A binder for this DUF1573 domain-containing protein from Bacteroidales faces a mixed chemical problem. The site combines nonpolar helical surface, charged side chains and a loop with exposed backbone, so the binder must cover the greasy parts while accommodating the polar ones.

Target sequence: MLLFNCNEHIYKIYSNQSFEDICSIAYKNEKAFCIVLVDSTQELSRRYCLNLKNKGFVDTSKAIYNIADVNISSNAWYMKWLCPLSLPLTCVFSDTGTLIDLIPGATKETFLYTTEAISDMKITNYHYPNRFKIPKYNAIHLLNQVLKCKMDLNRGMCESAK

Starting binder, a 73-residue minibinder: SLEEAMEKARKLIEKIKEERKIKREEYKAIPADSEEKKELRESYKDFLRITKLLIEELEEKLKKVEERLRRLR

Co-folded model of the target and the binder:
């Protein structure tokens, strides 16, 4: 069996695509997806974006990656819903749009936890600093339910339009 | 089916509204007599702020879907 890298995956990092579009791509490919939330006015975010665009920096054969700059108005809803304490923030989703993990920073730990979240596909204790009190944490779990409802509505509309 | 998805969304809105009522009552019972209690109270405020936005987003989505269905008739 030819298991060598003859069938190399094309390295692709999306930028500022809609959540719905990325989720649709992930769903069709049965892959997790990551929204890498960044603030382009901050040096750490700019450097992380440059690193992500280097071939092989992350494993794009395992997940779809989309960089979402919070300075773009269509991405502002992430700030309202997630209320992140710092950026960059890697938001890992299942192929059906369930938020699995929120992973802060741009360190080696960020990559380790992202890889684990992609492999496990289970809601974890969120690696976001444990400053979330139980009520705020409950709101984030409700966010998952809202995101699922929105995606189900989108799919229902597509099927009805046929 | 689309109708099932819409009904689930409506039920979720009502579930979130009920959880907000419960959280408001719990919030009223928390004294602000330590830094730990002040932080807990802030988490309740965050819950109420976030869940209000969630309801608004879901209601807006339902409104758009309902308008699209009317155009298909």

All structures and binding outcomes here are predictions, with no affinity measurements behind them. Each variant is built on the incumbent, the best design so far, and compared with it. Mutated residues always belong to the binder, and the residues they touch belong to the target.

How does S43Q+E57S stack up against the starting design? Both positions lie in helix 2. S43 packs on K133 and P135 and hydrogen-bonds to the K136 backbone, while E57 rests on W81 and forms a salt bridge with K150.

Prediction: far ahead, and this becomes the incumbent. The pose shifts. Q43 only grazes K133 and I134, and S57 hydrogen-bonds to K150. Binder L53 gains C83 and binder E60 pairs with K80, while contacts with target P135 and K136 are lost. The new seating may explain the gain, but neither mutation can be credited alone.

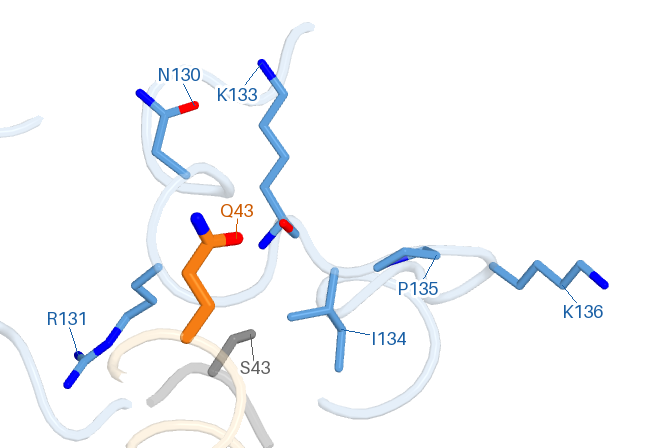
S43Q beside the target's N130, R131 and K133 to K136, with the old side chain gray, the new one orange and target residues blue. Dashes in these pictures mark polar contacts in a single prediction; some don't hold up in repeat predictions, and the text doesn't count them.

Does L2Y+Y44W make the binder hold the target better? L2, at the start of helix 1, lies against G156 and M157. Y44, in helix 2, leans on I134.

Prediction: no, it binds worse. Y2 keeps G156 but trades M157 for S160, and W44 still leans on I134. The larger rings apparently find no additional nonpolar surface to cover.

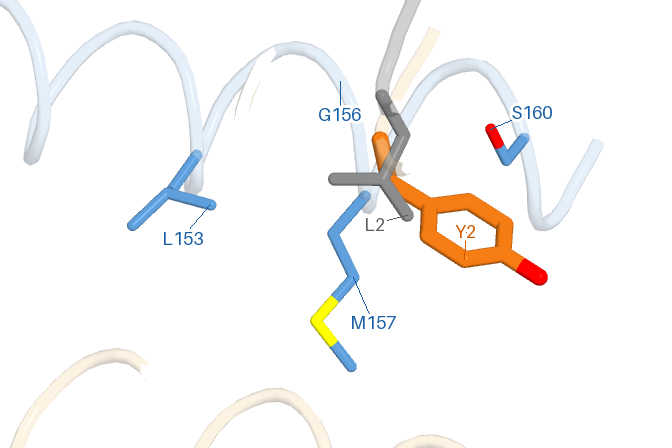
L2Y with target L153, G156, M157 and S160.

Does E19T+L54F bring about stronger binding? E19, in helix 1, just brushes Y137. L54, in helix 2, sits among W81, L142 and V146.

Prediction: no, binding weakens greatly. T19 has no lasting contact. F54 adds A139 and L143, but the pose shifts, and binder L53 and E60 lose C83 and K80. The ring may be too bulky to fit without displacing the helix, even though it touches more residues.

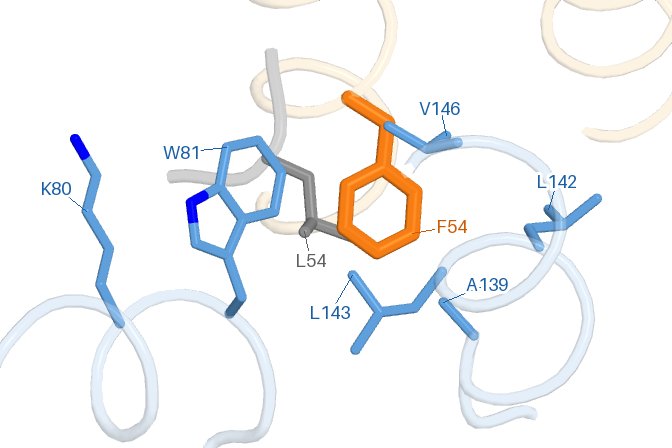
L54F amid target K80, W81, A139, L142, L143 and V146.

Where does A5T+K61Q stand against the incumbent? A5, in helix 1, fits against D152 and L153. K61, in helix 2, lies along L153 and hydrogen-bonds to N154.

Prediction: behind it. T5 keeps alanine's partners, and Q61 keeps L153 without the hydrogen bond. Threonine's branched side chain is less suited to a helix than alanine, and glutamine finds no new polar partner, so either could contribute.

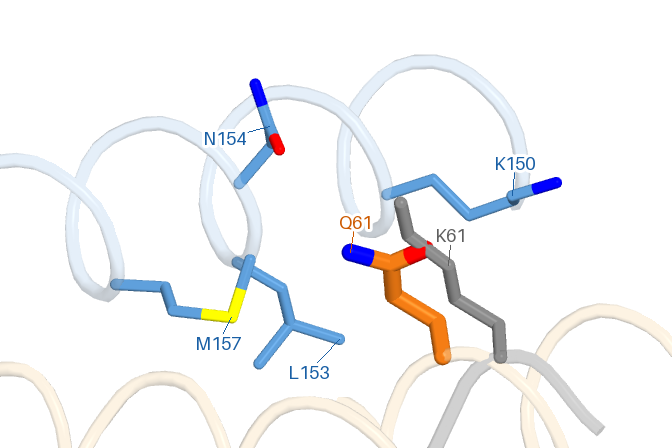
K61Q near target K150, L153, N154 and M157.

Is binding any better with L40F+L69M? Both are in helix 2, where L40 packs against P135 and L69 skims M157.

Prediction: no, it is worse. In a shifted pose, F40 moves to K136 and Y137, binder Q43 takes up P135, and M69 makes no stable contact. These exchanges do not clearly explain the loss.

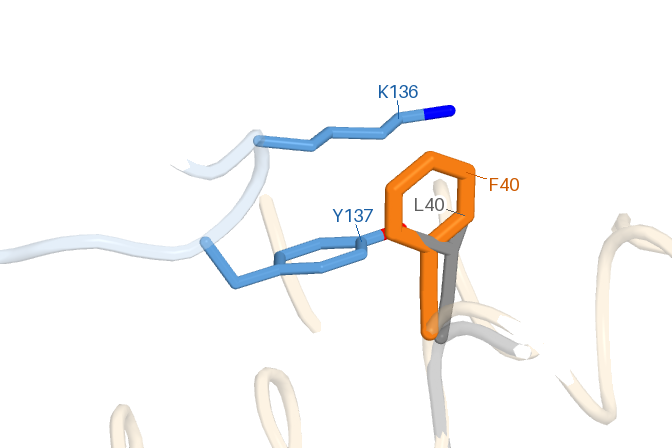
L40F with target K136 and Y137, the old binder overlaid on the new pose.

Does A5L+K61S strengthen binding? A5 touches D152 and L153, and K61 touches L153 and N154.

Prediction: no, binding weakens. L5 touches only D152, and S61 hydrogen-bonds to K150. The pose changes, giving helix 1 new contacts with target Y137, H141 and L142, but binder M6, L53 and E60 lose their partners. Leucine may need more room than position 5 offers.

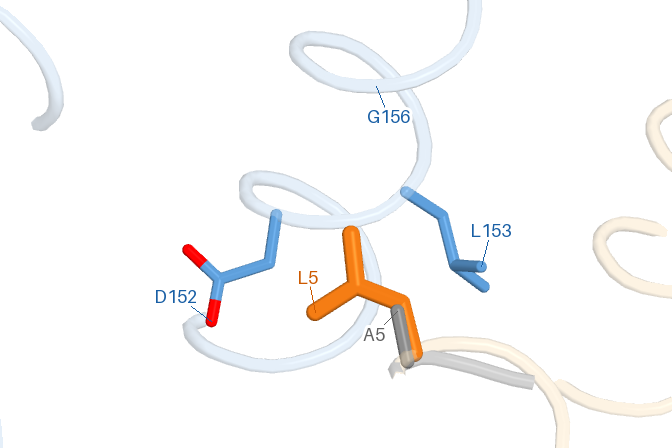
A5L with target D152, L153 and G156, the old binder overlaid on the new pose.

How does L54V+E60L compare with the incumbent? L54 contacts W81, L142 and V146, and E60, further along helix 2, forms a salt bridge with K80.

Prediction: far behind it. V54 reaches only V146, and L60 has no steady partner. Valine is probably too short to span the nonpolar patch, and leucine cannot pair with a lysine's charge. The two losses cannot be weighed separately here.

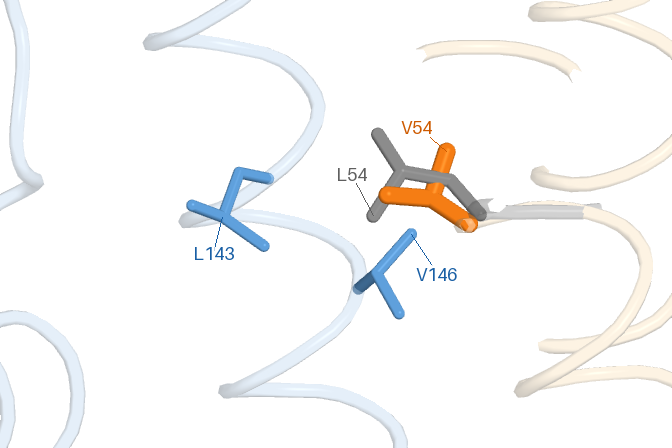
L54V with target L143 and V146, the old binder overlaid on the new pose.

Does L12I+L54Y improve the hold? L12, in helix 1, covers Q145, V146 and C149, while L54 meets W81, L142 and V146.

Prediction: no, it binds worse. I12 loses V146. Y54 keeps leucine's partners and hydrogen-bonds to the W81 backbone, yet binder L53 and E60 let go of C83 and K80. As with phenylalanine, a ring here seems to unsettle its neighbours.

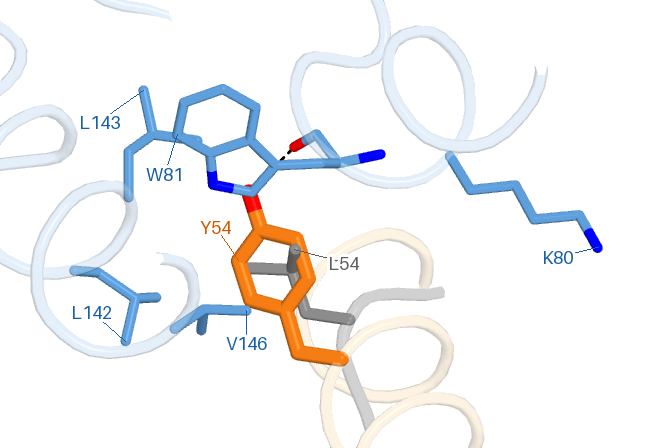
L54Y among target K80, W81, L142, L143 and V146.

Does stronger binding follow from L2F+L54Y? L2 rests on G156 and M157, and L54 on W81, L142 and V146.

Prediction: no, binding is weaker. F2 swaps M157 for S160, and binder M6 loses L153. Y54 again bonds to the W81 backbone and adds L143, and again the C83 and K80 contacts disappear. Their loss with different partner mutations points to the tyrosine as the likely cause.

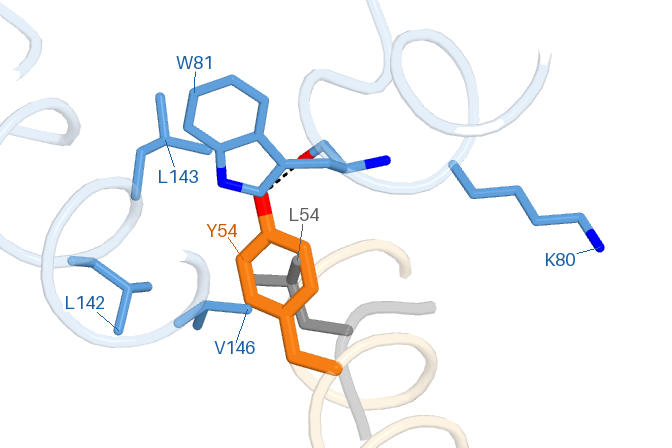
L54Y, here combined with L2F, facing target K80, W81, L142, L143 and V146.

How does M6E+L58Q measure up to the incumbent? M6, in helix 1, packs against L153, and L58, in helix 2, against V146.

Prediction: far behind it. No reliable pose emerges, so the new contacts are unknown. Both mutations put polar groups against nonpolar surface, where burial would probably cost them their water without offering a replacement partner.

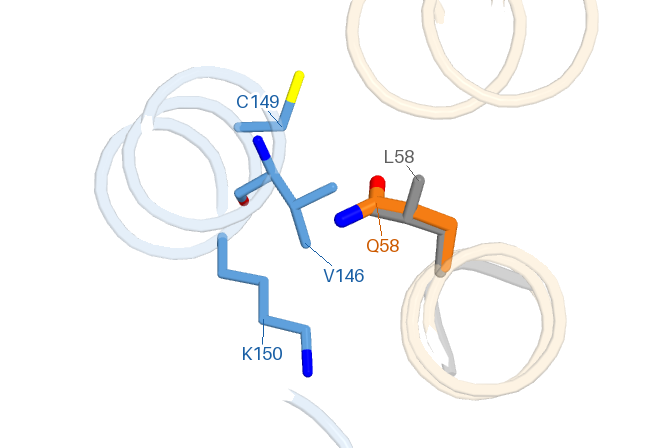
L58Q with target V146, C149 and K150, the variant overlaid on the earlier design's pose.

Does A9Y+L53M give better binding? A9, in helix 1, sits against C149, and L53, in helix 2, against C83.

Prediction: no, it binds much worse. M53 retains C83. Y9 spreads over C149, K150 and L153, while binder M6 loses L153. A large ring may crowd a close approach that suits alanine, although methionine's share is unknown.

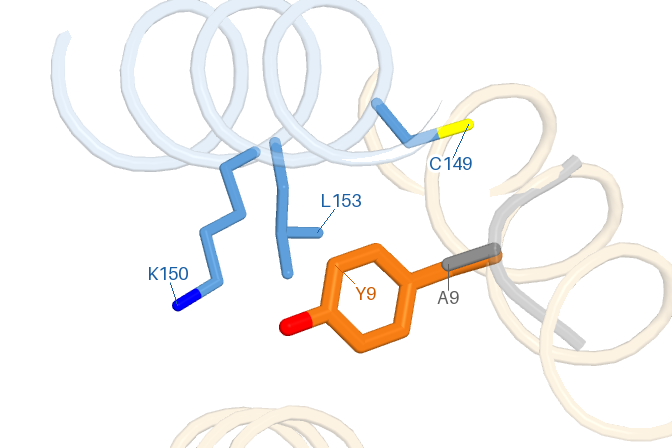
A9Y against target C149, K150 and L153.

Does Y44F+L54V tighten binding? Y44 touches I134, and L54 spans W81, L142 and V146.

Prediction: no, binding weakens. F44 loses its steady contact, and V54 again reaches only V146. Binder L58 gains K150, while binder V65 loses L153. Valine's shortfall recurs with E60 still present, supporting the inference that position 54 needs leucine's reach.

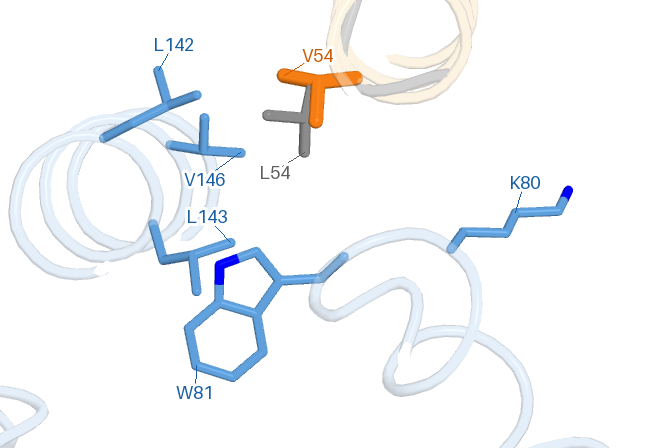
L54V with target K80, W81, L142, L143 and V146.

Where does L2H+K61F rank against the incumbent? L2 contacts G156 and M157, while K61 packs on L153 and bonds to N154.

Prediction: far behind it. H2 keeps G156 and hydrogen-bonds to S160, and F61 lies against K150 and L153. The pose shifts, with binder F47 gaining A139 and L142 but binder L58 losing V146. Phenylalanine offers the lysine no opposite charge, and its bulk may disturb the nearby packing.

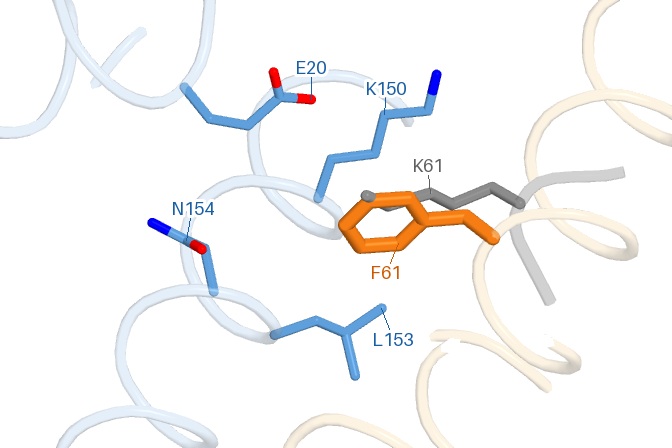
K61F with target E20, K150, L153 and N154.

Does L2I+K61D help the binder hold on? L2 lies on G156 and M157, and K61 meets L153 and N154.

Prediction: yes, binding improves, and this becomes the incumbent. I2 packs against L153 and G156, and D61 forms a salt bridge with K150. Binder Q43 also gains N130 and a hydrogen bond to the F132 backbone. Replacing a positive charge with a negative one beside K150 plausibly helps, as may isoleucine's fit, but neither is tested alone.

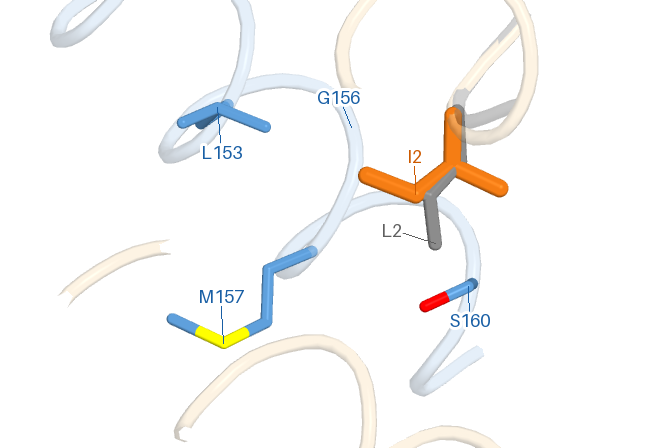
L2I with target L153, G156, M157 and S160.

Does Q43S+L48M lead to stronger binding? Q43 now hydrogen-bonds to the loop backbone from N130 to K133 and packs against N130 and K133. L48, also in helix 2, has no regular target contact.

Prediction: no, binding roughly matches the incumbent, which stays. S43 keeps only its packing on K133, and M48 remains out of contact. Glutamine's hydrogen bonds thus seem dispensable here, perhaps because water serves the exposed backbone about as well.

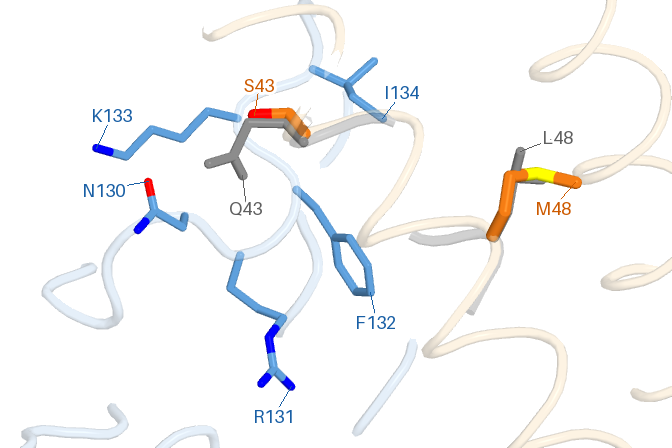
Q43S+L48M with the target loop from N130 to I134.

How does F47V+L69F fare against the incumbent? In helix 2, F47 packs against I134 and Y137, and L69 lightly touches S160.

Prediction: roughly level, so the incumbent stays. V47 keeps both partners, and F69 has no steady contact. Elsewhere, binder A9, K23 and D46 gain contacts, binder I50 loses C83 and R131, and binder R49 moves away from the like charge of R131. These changes may offset one another, and a ring seems optional at position 47.

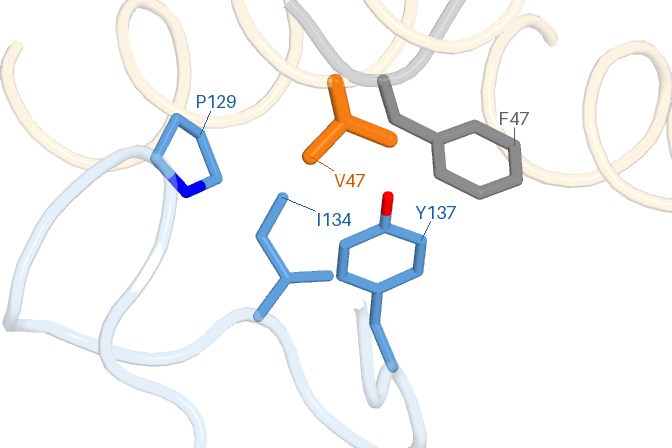
F47V with target P129, I134 and Y137.

The best design overall carries L2I+S43Q+E57S+K61D. It is predicted to bind far better than the start, with a confidently modelled interface.

Final sequence: SIEEAMEKARKLIEKIKEERKIKREEYKAIPADSEEKKELREQYKDFLRITKLLIESLEEDLKKVEERLRRLR

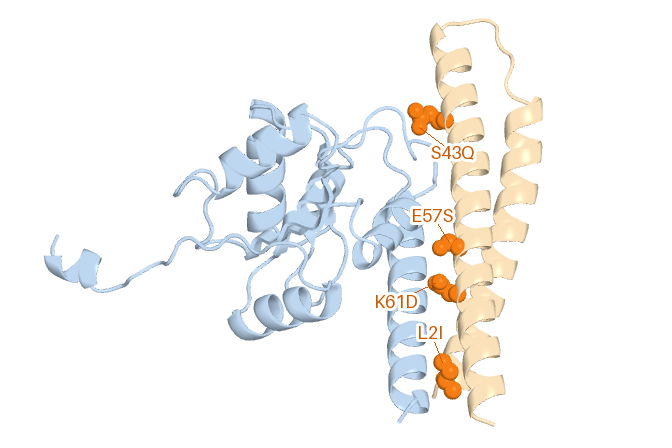
The whole final complex, with the target pale blue, the binder pale orange and side chains that differ from the start as orange spheres.

Since every variant pairs mutations, advice on single positions is inferred. The predictions favor a nonpolar core of closely matched size. Binder L54 spans target W81, L142 and V146, and variants with valine or a ring there all fall behind. Around it, binder L12 and L58 cover V146, I16 meets L142, and I50 and L53 meet C83. Binder I2, M6 and V65 cover L153, with small alanines at positions 5 and 9 where the helices approach closely.

At the edge, the predictions favor partners for the target's lysines: binder E60 for K80, and D61 with S57 for K150. Binder positions 43 and 47, facing the target loop, appear more tolerant, as do the largely uninvolved 48 and 69. The computed results argue against rings at binder positions 2, 9, 54 and 61, polar replacements at 6 and 58, and extra contacts that come at the expense of the existing fit.